User: The only tryptophan in a DUF4426 domain-containing protein from Gammaproteobacteria sits on a hydrophobic helix. That protein is the target, and the binder is a 72-residue minibinder.

Target sequence: MKTARVRSMYWVAALCLLALLASTVQANSFEYENYIFHYNALRTDELPAESTQKAGIQRSRNRGMINLALRQKQADGSTTAITAAISASAVNLNNQYRELSLREMRDGDAIYYIGDFPINNQETLRFQINVLPDGASKPFKVQFEKEFFTGP

Starting binder: SHYLKALIRFLEQFIDNLRMGYRMFQEIMEQLGGGFSPEEKAQIEKEMKEAFEMLIKMLRDMIAELQKELAQ

Computed backbone of the complex, before any changes:
């Protein structure tokens, strides 16, 4: 058997181990100073109908969404929701770039930002997000990737 | 069946985690790869890239098969 094929099998094993390690520490969040920024991406048909209706989002396996929230740590260890100037864009593996339109939503004390967009099957999008918390002098950046599947 | 949907979601999450792991590998090679010759670094990166693409294809094919069964 060819040496390159055996070596590829070892690297597959190494990647699987890295993915398992990533899953044990992966939270869909980013901490910077005393801020915690939560982010998630999913298809719009994965949400309950009442949630998408409140957000004015059409449920479809051909549409994705991102959901973003900024929280600030308090001295007592609790967090509170805060507002921010947030911009987001997505780039696929073919370097096709698009700006995402975000809107602010509120649910009780929660503040979050939602944008929805069309997706294609097996399309990997890298989201590039700039966050300027209200009252802050410096923005920070968050990036993450999601591969979407448009099947049932 | 709800088991098929759960398995599909698991595989989708695994792909996302795998892509994250691959990016970690790329960062490690960028930061710590100075101990390799340029030729060694290129060969390691090539082999890891080929392994990553092979695993991604396998996982995508598995998801497609499960989605086909779910649609029945």
């Amino acid at each position: 058997m060819k040496t390159a094929r055996v070596r590829s099998m070892y690297w597959v094993a190494a990647l699987c181990l890295l993915a398992l390690l990533a899953s044990t520490v992966q939270a869909n969040s980013f901490e910077y100073e005393n801020y915690i920024f939560h982010y998630n991406a999913l298809r719009t048909d994965e949400l309950p109908a009442e949630s998408t209706q409140k957000a004015g989002i059409q449920r479809s396996r051909n549409r994705g969404m991102i959901n973003l929230a900024l929280r600030q740590k308090q001295a007592d260890g609790s967090t509170t929701a805060i507002t921010a100037a947030i911009s987001a864009s997505a780039v696929n593996l073919n370097n096709q770039y698009r700006e995402l339109s975000l809107r602010e939503m509120r649910d009780g004390d929660a503040i979050y930002y939602i944008g929805d967009f069309p997706i294609n099957n097996q399309e990997t999008l890298r989201f590039q997000i700039n966050v300027l918390p209200d009252g802050a002098s410096k923005p920070f950046k968050v990036q993450f990737e999601k591969e979407f599947f448009t099947g049932p | 069946s709800h088991y098929l949907k759960a398995l599909i979601r698991f595989l989708e999450q695994f792909i996302d985690n795998l892509r994250m792991g691959y990016r970690m590998f790329q960062e490690i090679m960028e930061q710590l790869g100075g101990g390799f010759s340029p030729e060694e670094k290129a060969q390691i990166e090539k082999e890891m890239k080929e392994a990553f693409e092979m695993l991604i294809k396998m996982l995508r094919d598995m998801i497609a098969e499960l989605q086909k069964e779910l649609a029945q």

How do they meet?

Reply: The binder's two helices contact that helix, a set of strands bearing charged residues, and a C-terminal loop. All structures and outcomes here are computed, and none is measured.

User: Suppose the binder gains the mutations Phe52→Leu/Leu55→Ser. What happens to binding?

Reply: It probably weakens greatly, and no reliable pose emerges. In binder helix 2, Phe52 packs on target Leu15 and Leu55 on target Val12. Smaller or polar replacements may leave that hydrophobic surface poorly covered.

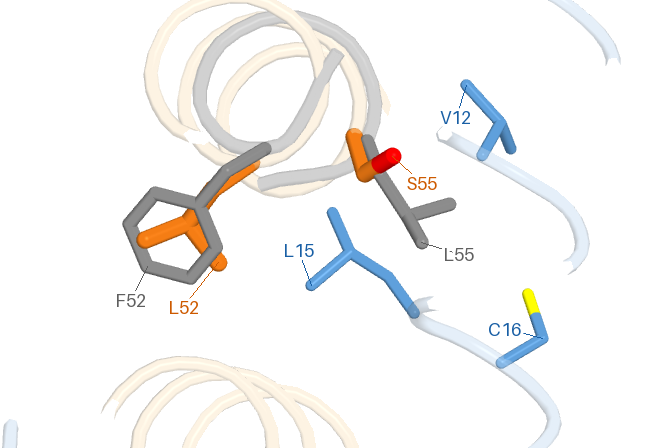
Phe52→Leu/Leu55→Ser near target Val12, Leu15 and Cys16, with old side chains gray, new ones orange and target residues blue. Dashes in these pictures mark polar contacts in a single prediction; a bond that most other predictions lack is treated as absent in the text.

User: Sort Arg60→His: stronger binder, weaker binder or no change?

Reply: Much weaker, as predicted, with its placement uncertain. Arg60, in helix 2, touches target Gln122 and Phe149 and forms a salt bridge with target Glu147. Shorter, mostly neutral histidine is unlikely to replace that pairing.

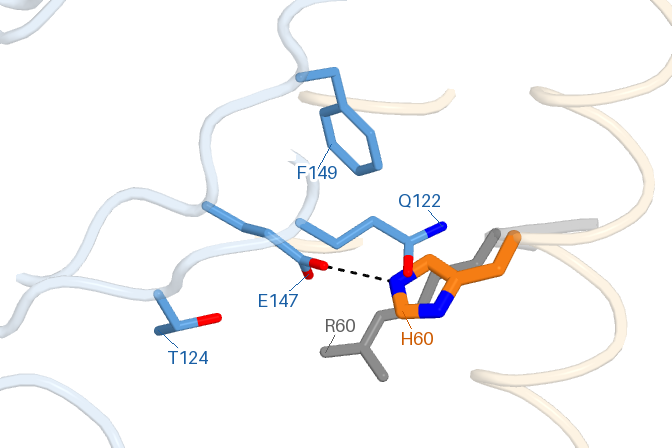
Arg60→His near target Gln122, Glu147 and Phe149.

User: True or false: Glu47→Phe strengthens binding.

Reply: False; predicted binding falls sharply, and the pose is unresolved. Glu47, in helix 2, pairs with target Arg7 and hydrogen-bonds to target Trp11. Phenylalanine can do neither.

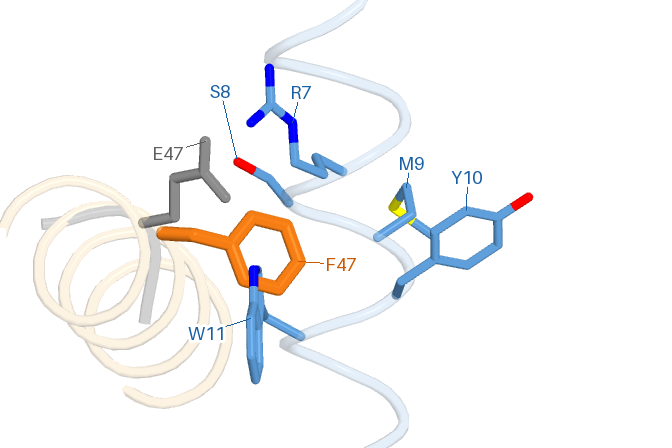
Glu47→Phe overlaid on the earlier pose, near target Arg7 and Trp11.

User: With Asp16→Met, how does the design fare against the running best?

Reply: Likely far worse, without a dependable pose. Asp16, in helix 1, makes a salt bridge with target Lys146 and a hydrogen bond to the target's Glu147 backbone. Methionine lacks the carboxylate that suits both.

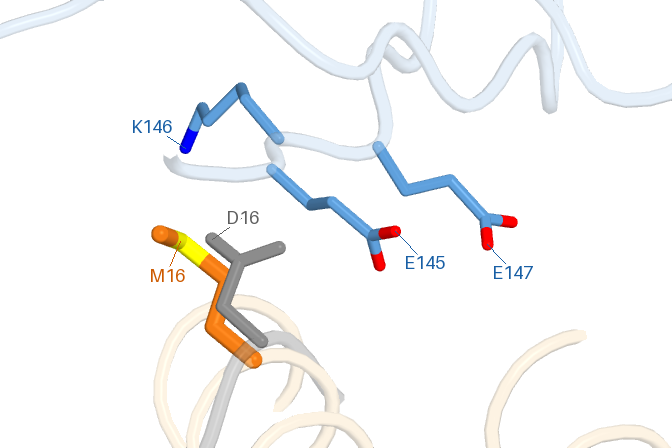
Asp16→Met overlaid on the earlier pose, near target Lys146 and Glu147.

User: Suppose we introduce Glu12→Asn/Leu70→Ile?

Reply: Binding probably weakens greatly, and docking is uncertain. Glu12, in helix 1, rests on target Phe149 near like-charged target Glu46, while Leu70, in helix 2, packs on target Pro152. These contacts don't reveal which mutation hurts.

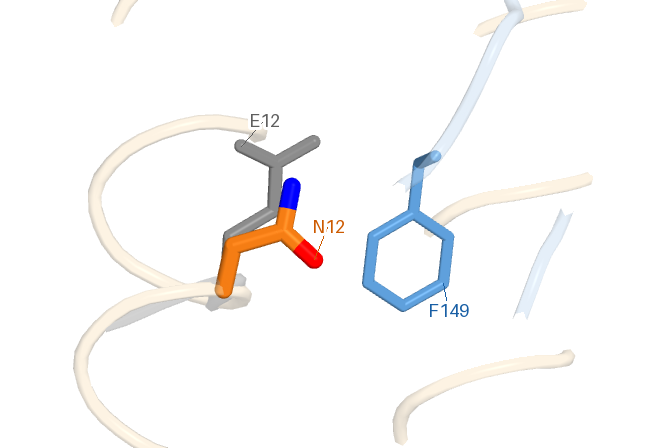
Glu12→Asn overlaid on the earlier pose, near target Phe149.

User: Which bin does Leu18→Met/Arg19→Val belong in?

Reply: Much weaker in the prediction, with no trustworthy pose. In helix 1, Leu18 packs on target Leu15 and Ala19, while Arg19 bonds to target Thr124 and Glu147. Losing those polar links is a plausible cause, though neither mutation is isolated.

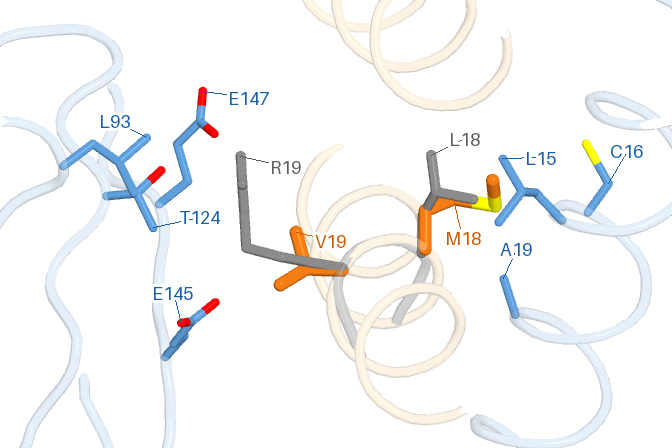
Leu18→Met/Arg19→Val overlaid on the earlier pose, near target Leu15, Ala19, Thr124 and Glu147.

User: True or false: Asp16→Trp improves binding.

Reply: False; expected binding drops steeply, and the binder finds no clear position. Like methionine, tryptophan cannot pair with target Lys146, and it adds bulk beside the strand.

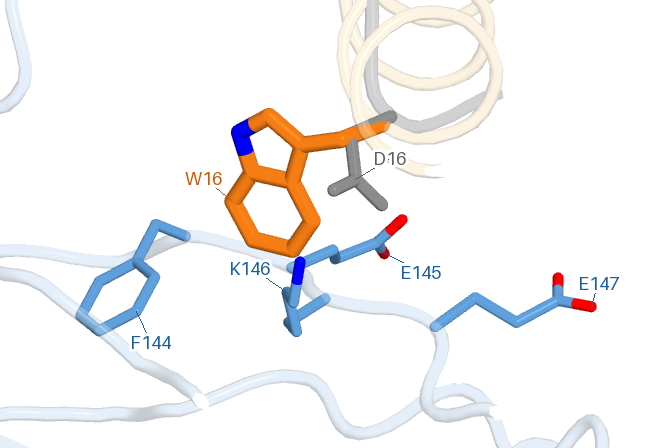
Asp16→Trp overlaid on the earlier pose, near target Lys146 and Glu147.

User: How does Phe52→Lys/Arg60→Lys compare with the running best?

Reply: Likely far worse, with an unreliable pose. Lys52 puts charge where phenylalanine meets target Leu15. Lys60 keeps its charge but lacks arginine's broad bonding group for target Glu147. Either could be responsible.

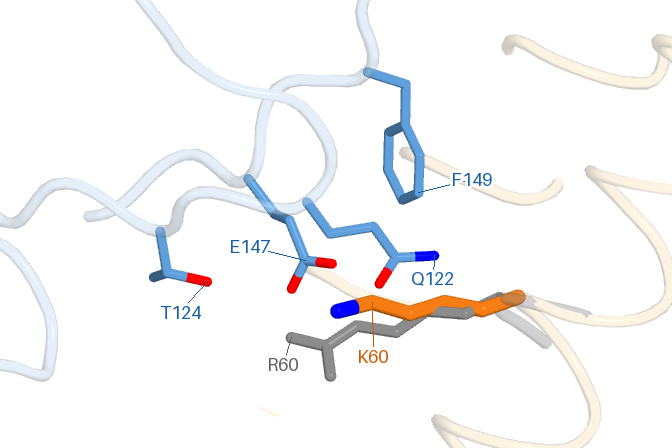
Arg60→Lys overlaid on the earlier pose, near target Gln122 and Glu147.

User: What happens if the binder carries Gly21→Glu?

Reply: Binding probably weakens greatly, and no convincing complex forms. Gly21, in helix 1, only grazes target Leu18. A larger, charged residue may not fit against that hydrophobic helix.

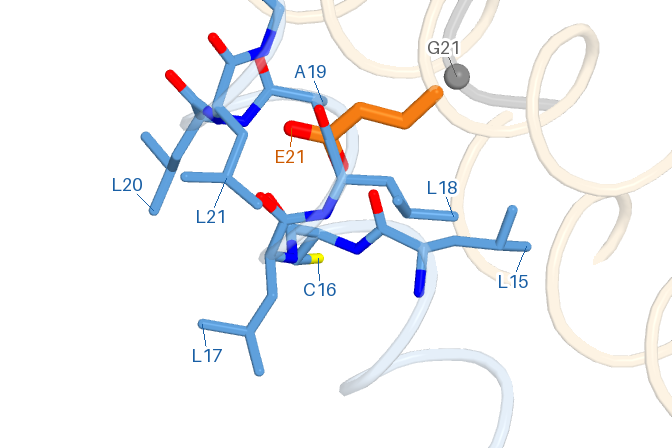
Gly21→Glu overlaid on the earlier pose, near target Leu18 and Ala19.

User: Stronger, weaker or unchanged with Arg23→Phe?

Reply: Much weaker by prediction, its pose in doubt. Arg23, in helix 1, pairs with target Glu145 despite nearby target Arg126. Phenylalanine removes both attraction and repulsion, so the attraction seems to matter more.

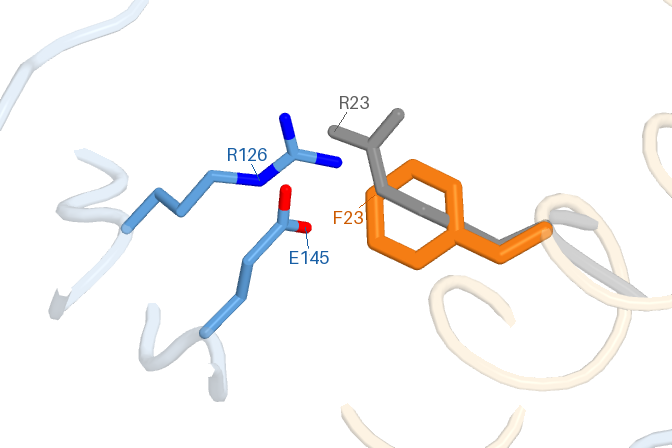
Arg23→Phe overlaid on the earlier pose, near target Arg126 and Glu145.

User: True or false: Arg23→Glu/Ala51→His strengthens binding.

Reply: False; modelled binding is far weaker, with no settled arrangement. Glu23 might attract target Arg126 but repel target Glu145. Histidine may also crowd target Trp11 and Val12, which Ala51 touches from helix 2.

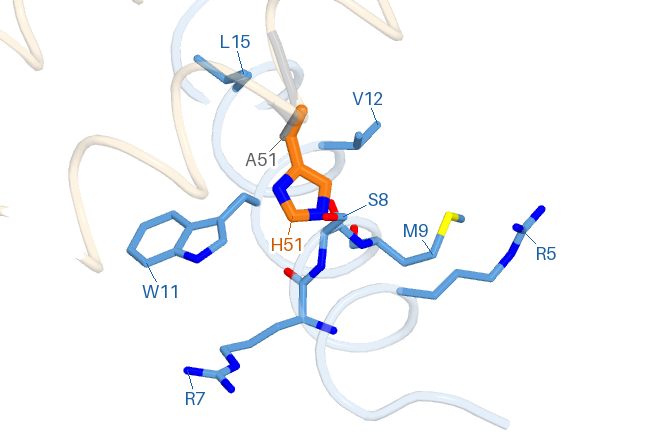
Ala51→His overlaid on the earlier pose, near target Trp11 and Val12.

User: How does a design with Asp16→Gln/Ile63→Val fare?

Reply: Likely far worse than the running best, and its pose is ambiguous. Glutamine can hydrogen-bond but has no charge for target Lys146. Valine shortens Ile63, which packs on target Phe149 from helix 2. Their effects can't be separated.

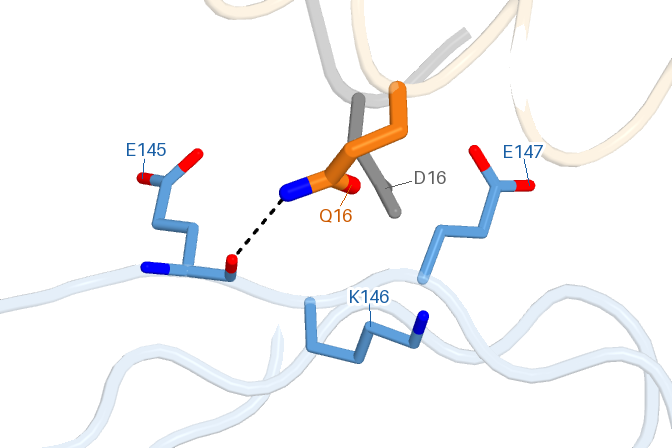
Asp16→Gln near target Lys146 and Glu147.

User: Suppose we introduce Glu12→Lys?

Reply: Binding likely improves, making this the running best. Lys12 still packs on target Phe149, though binder Arg60 no longer does. Removing repulsion with target Glu46 may help, but lysine sits near like-charged target Arg43, so that explanation is incomplete.

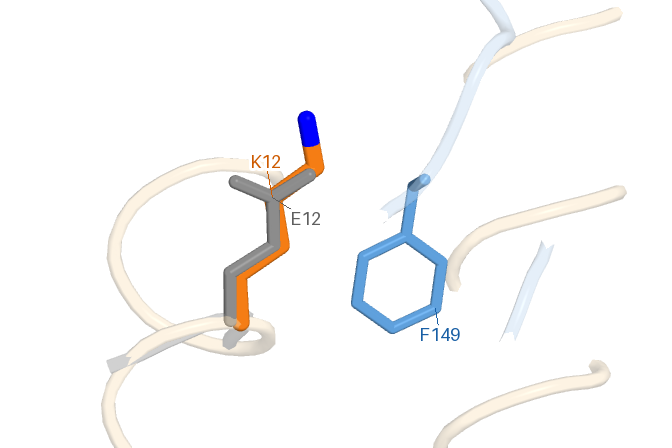
Glu12→Lys beside target Phe149.

User: With Lys12 in place, sort Gln13→Lys/Glu47→Arg.

Reply: A much weaker binder is predicted. Gln13, in helix 1, brushes target Gln26, while Lys13 has no lasting contact. Arg47 still packs on target Trp11 but loses the hydrogen bond and the salt bridge to target Arg7, plausibly the main cost. Binder Arg19 also stops packing on target Glu145.

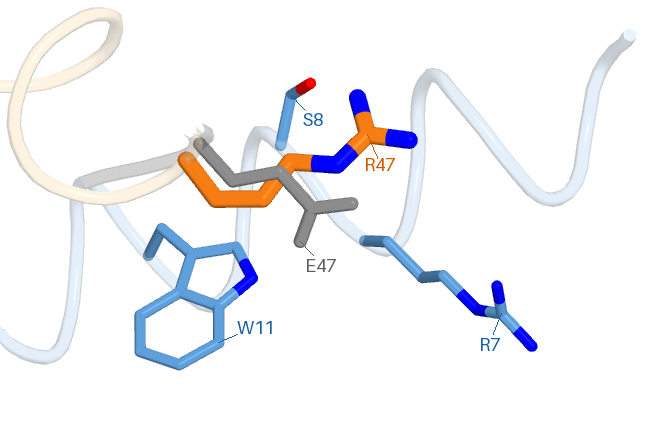
Glu47→Arg near target Arg7 and Trp11.

User: True or false: Ala51→Thr/Leu55→Met strengthens binding.

Reply: True, predicted binding improves, and both mutations join the running best. Ala51 now packs only on target Trp11, whereas Thr51 also reaches target Val12 and Leu15. Leu55 only skims target Val12 and Cys16, whereas Met55 packs on target Val12 and Leu15. Together they seem to cover the helix better, although binder Phe52 loses its contact with target Leu15.

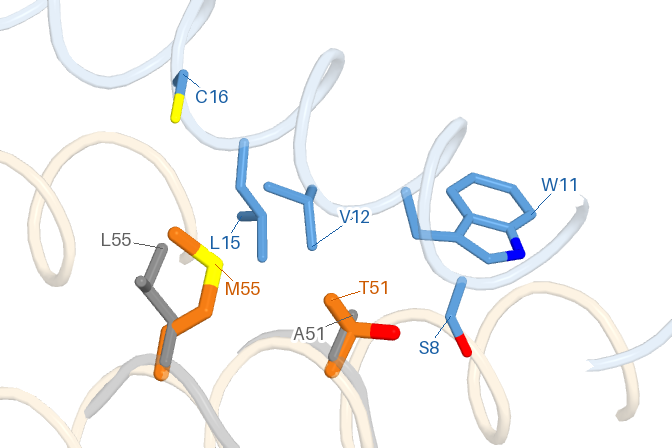
Ala51→Thr/Leu55→Met near target Trp11, Val12 and Leu15.

User: How does Arg60→His fare on this running best?

Reply: Likely far worse. His60 packs on target Gln122, Glu147 and Phe149 and hydrogen-bonds to that glutamate, but arginine's salt bridge is gone. The extra contacts apparently cannot make up for it.

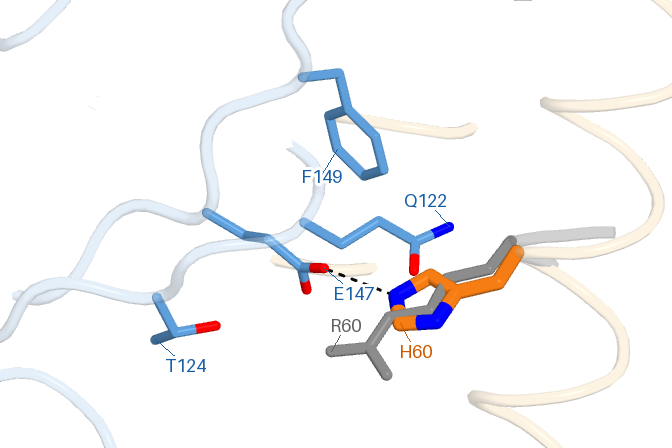
Arg60→His near target Gln122, Glu147 and Phe149.

User: Suppose we revert with Lys12→Glu?

Reply: Binding probably weakens greatly. Both residues pack on target Phe149, and glutamate removes the like-charge pairing with target Arg43, so the contacts don't explain the drop. The preference for lysine matches the earlier swap.

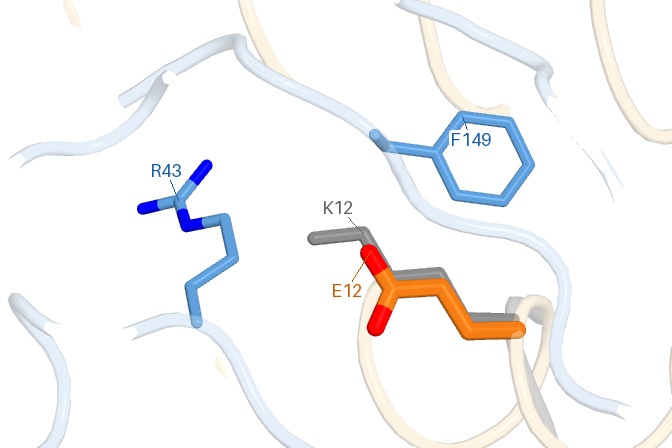
Lys12→Glu near target Arg43 and Phe149.

User: Which bin for Lys12→Met/Arg60→Gln?

Reply: Much weaker, as modelled, with no secure pose. Methionine might still cover target Phe149, but glutamine cannot form a salt bridge with target Glu147. Both positive charges go together, so the blame can't be assigned.

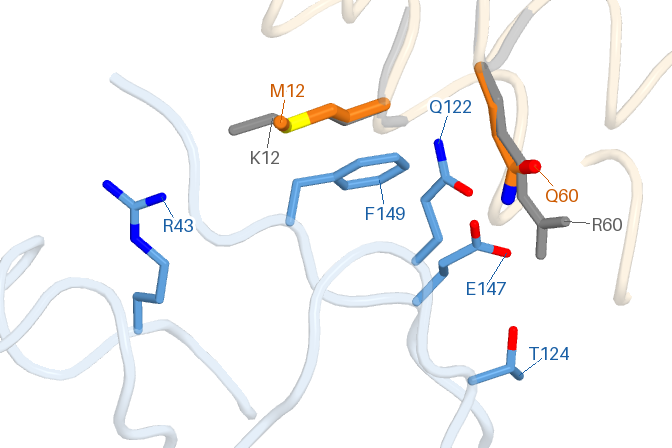
Lys12→Met/Arg60→Gln overlaid on the earlier pose, near target Arg43, Glu147 and Phe149.

User: True or false: Ile15→Val/Gly34→Asp strengthens binding.

Reply: True, predicted binding improves, and both are kept. In helix 1, Val15 packs on target Glu147 and Phe149 as isoleucine does, and position 34 has no steady target contact either way. Binder Glu47 loses its hydrogen bond to target Trp11. The contacts leave this gain unexplained.

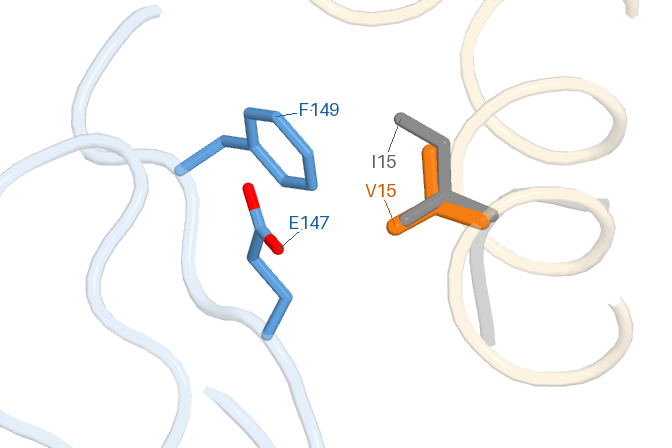
Ile15→Val near target Glu147 and Phe149.

User: Which design is best overall?

Reply: The one with Glu12→Lys/Ile15→Val/Gly34→Asp/Ala51→Thr/Leu55→Met. It is predicted to bind far better than the start, with a confidently modelled interface.

Final binder: SHYLKALIRFLKQFVDNLRMGYRMFQEIMEQLGDGFSPEEKAQIEKEMKETFEMMIKMLRDMIAELQKELAQ

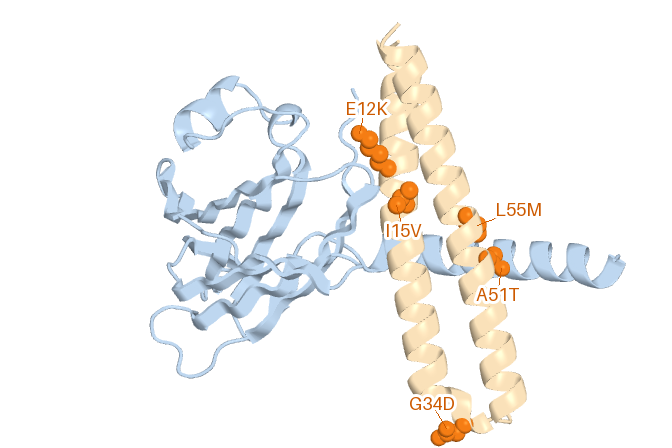
The final complex, with the target pale blue, the binder pale orange and side chains that differ from the start as orange spheres.

User: What does this target want from a binder?

Reply: The predictions favor salt bridges combined with close hydrophobic packing. Binder Asp16 pairs with target Lys146, Arg19 and Arg60 with target Glu147, Arg23 with target Glu145, and Glu47 with target Arg7. Single mutations support keeping the charges at 16, 23, 47 and 60, while Arg19 changes only alongside another residue.

Target Trp11, Val12 and Leu15 suit uncharged partners, here binder Ile44, Met48, Thr51 and Met55. Target Phe149 is covered by binder Val15, Ile63 and Lys12, where lysine is favored over glutamate.

The predictions argue against trading salt bridges for hydrophobic bulk or neutral hydrogen bonds, and against putting a large, charged side chain at binder position 21, beside the target's hydrophobic helix.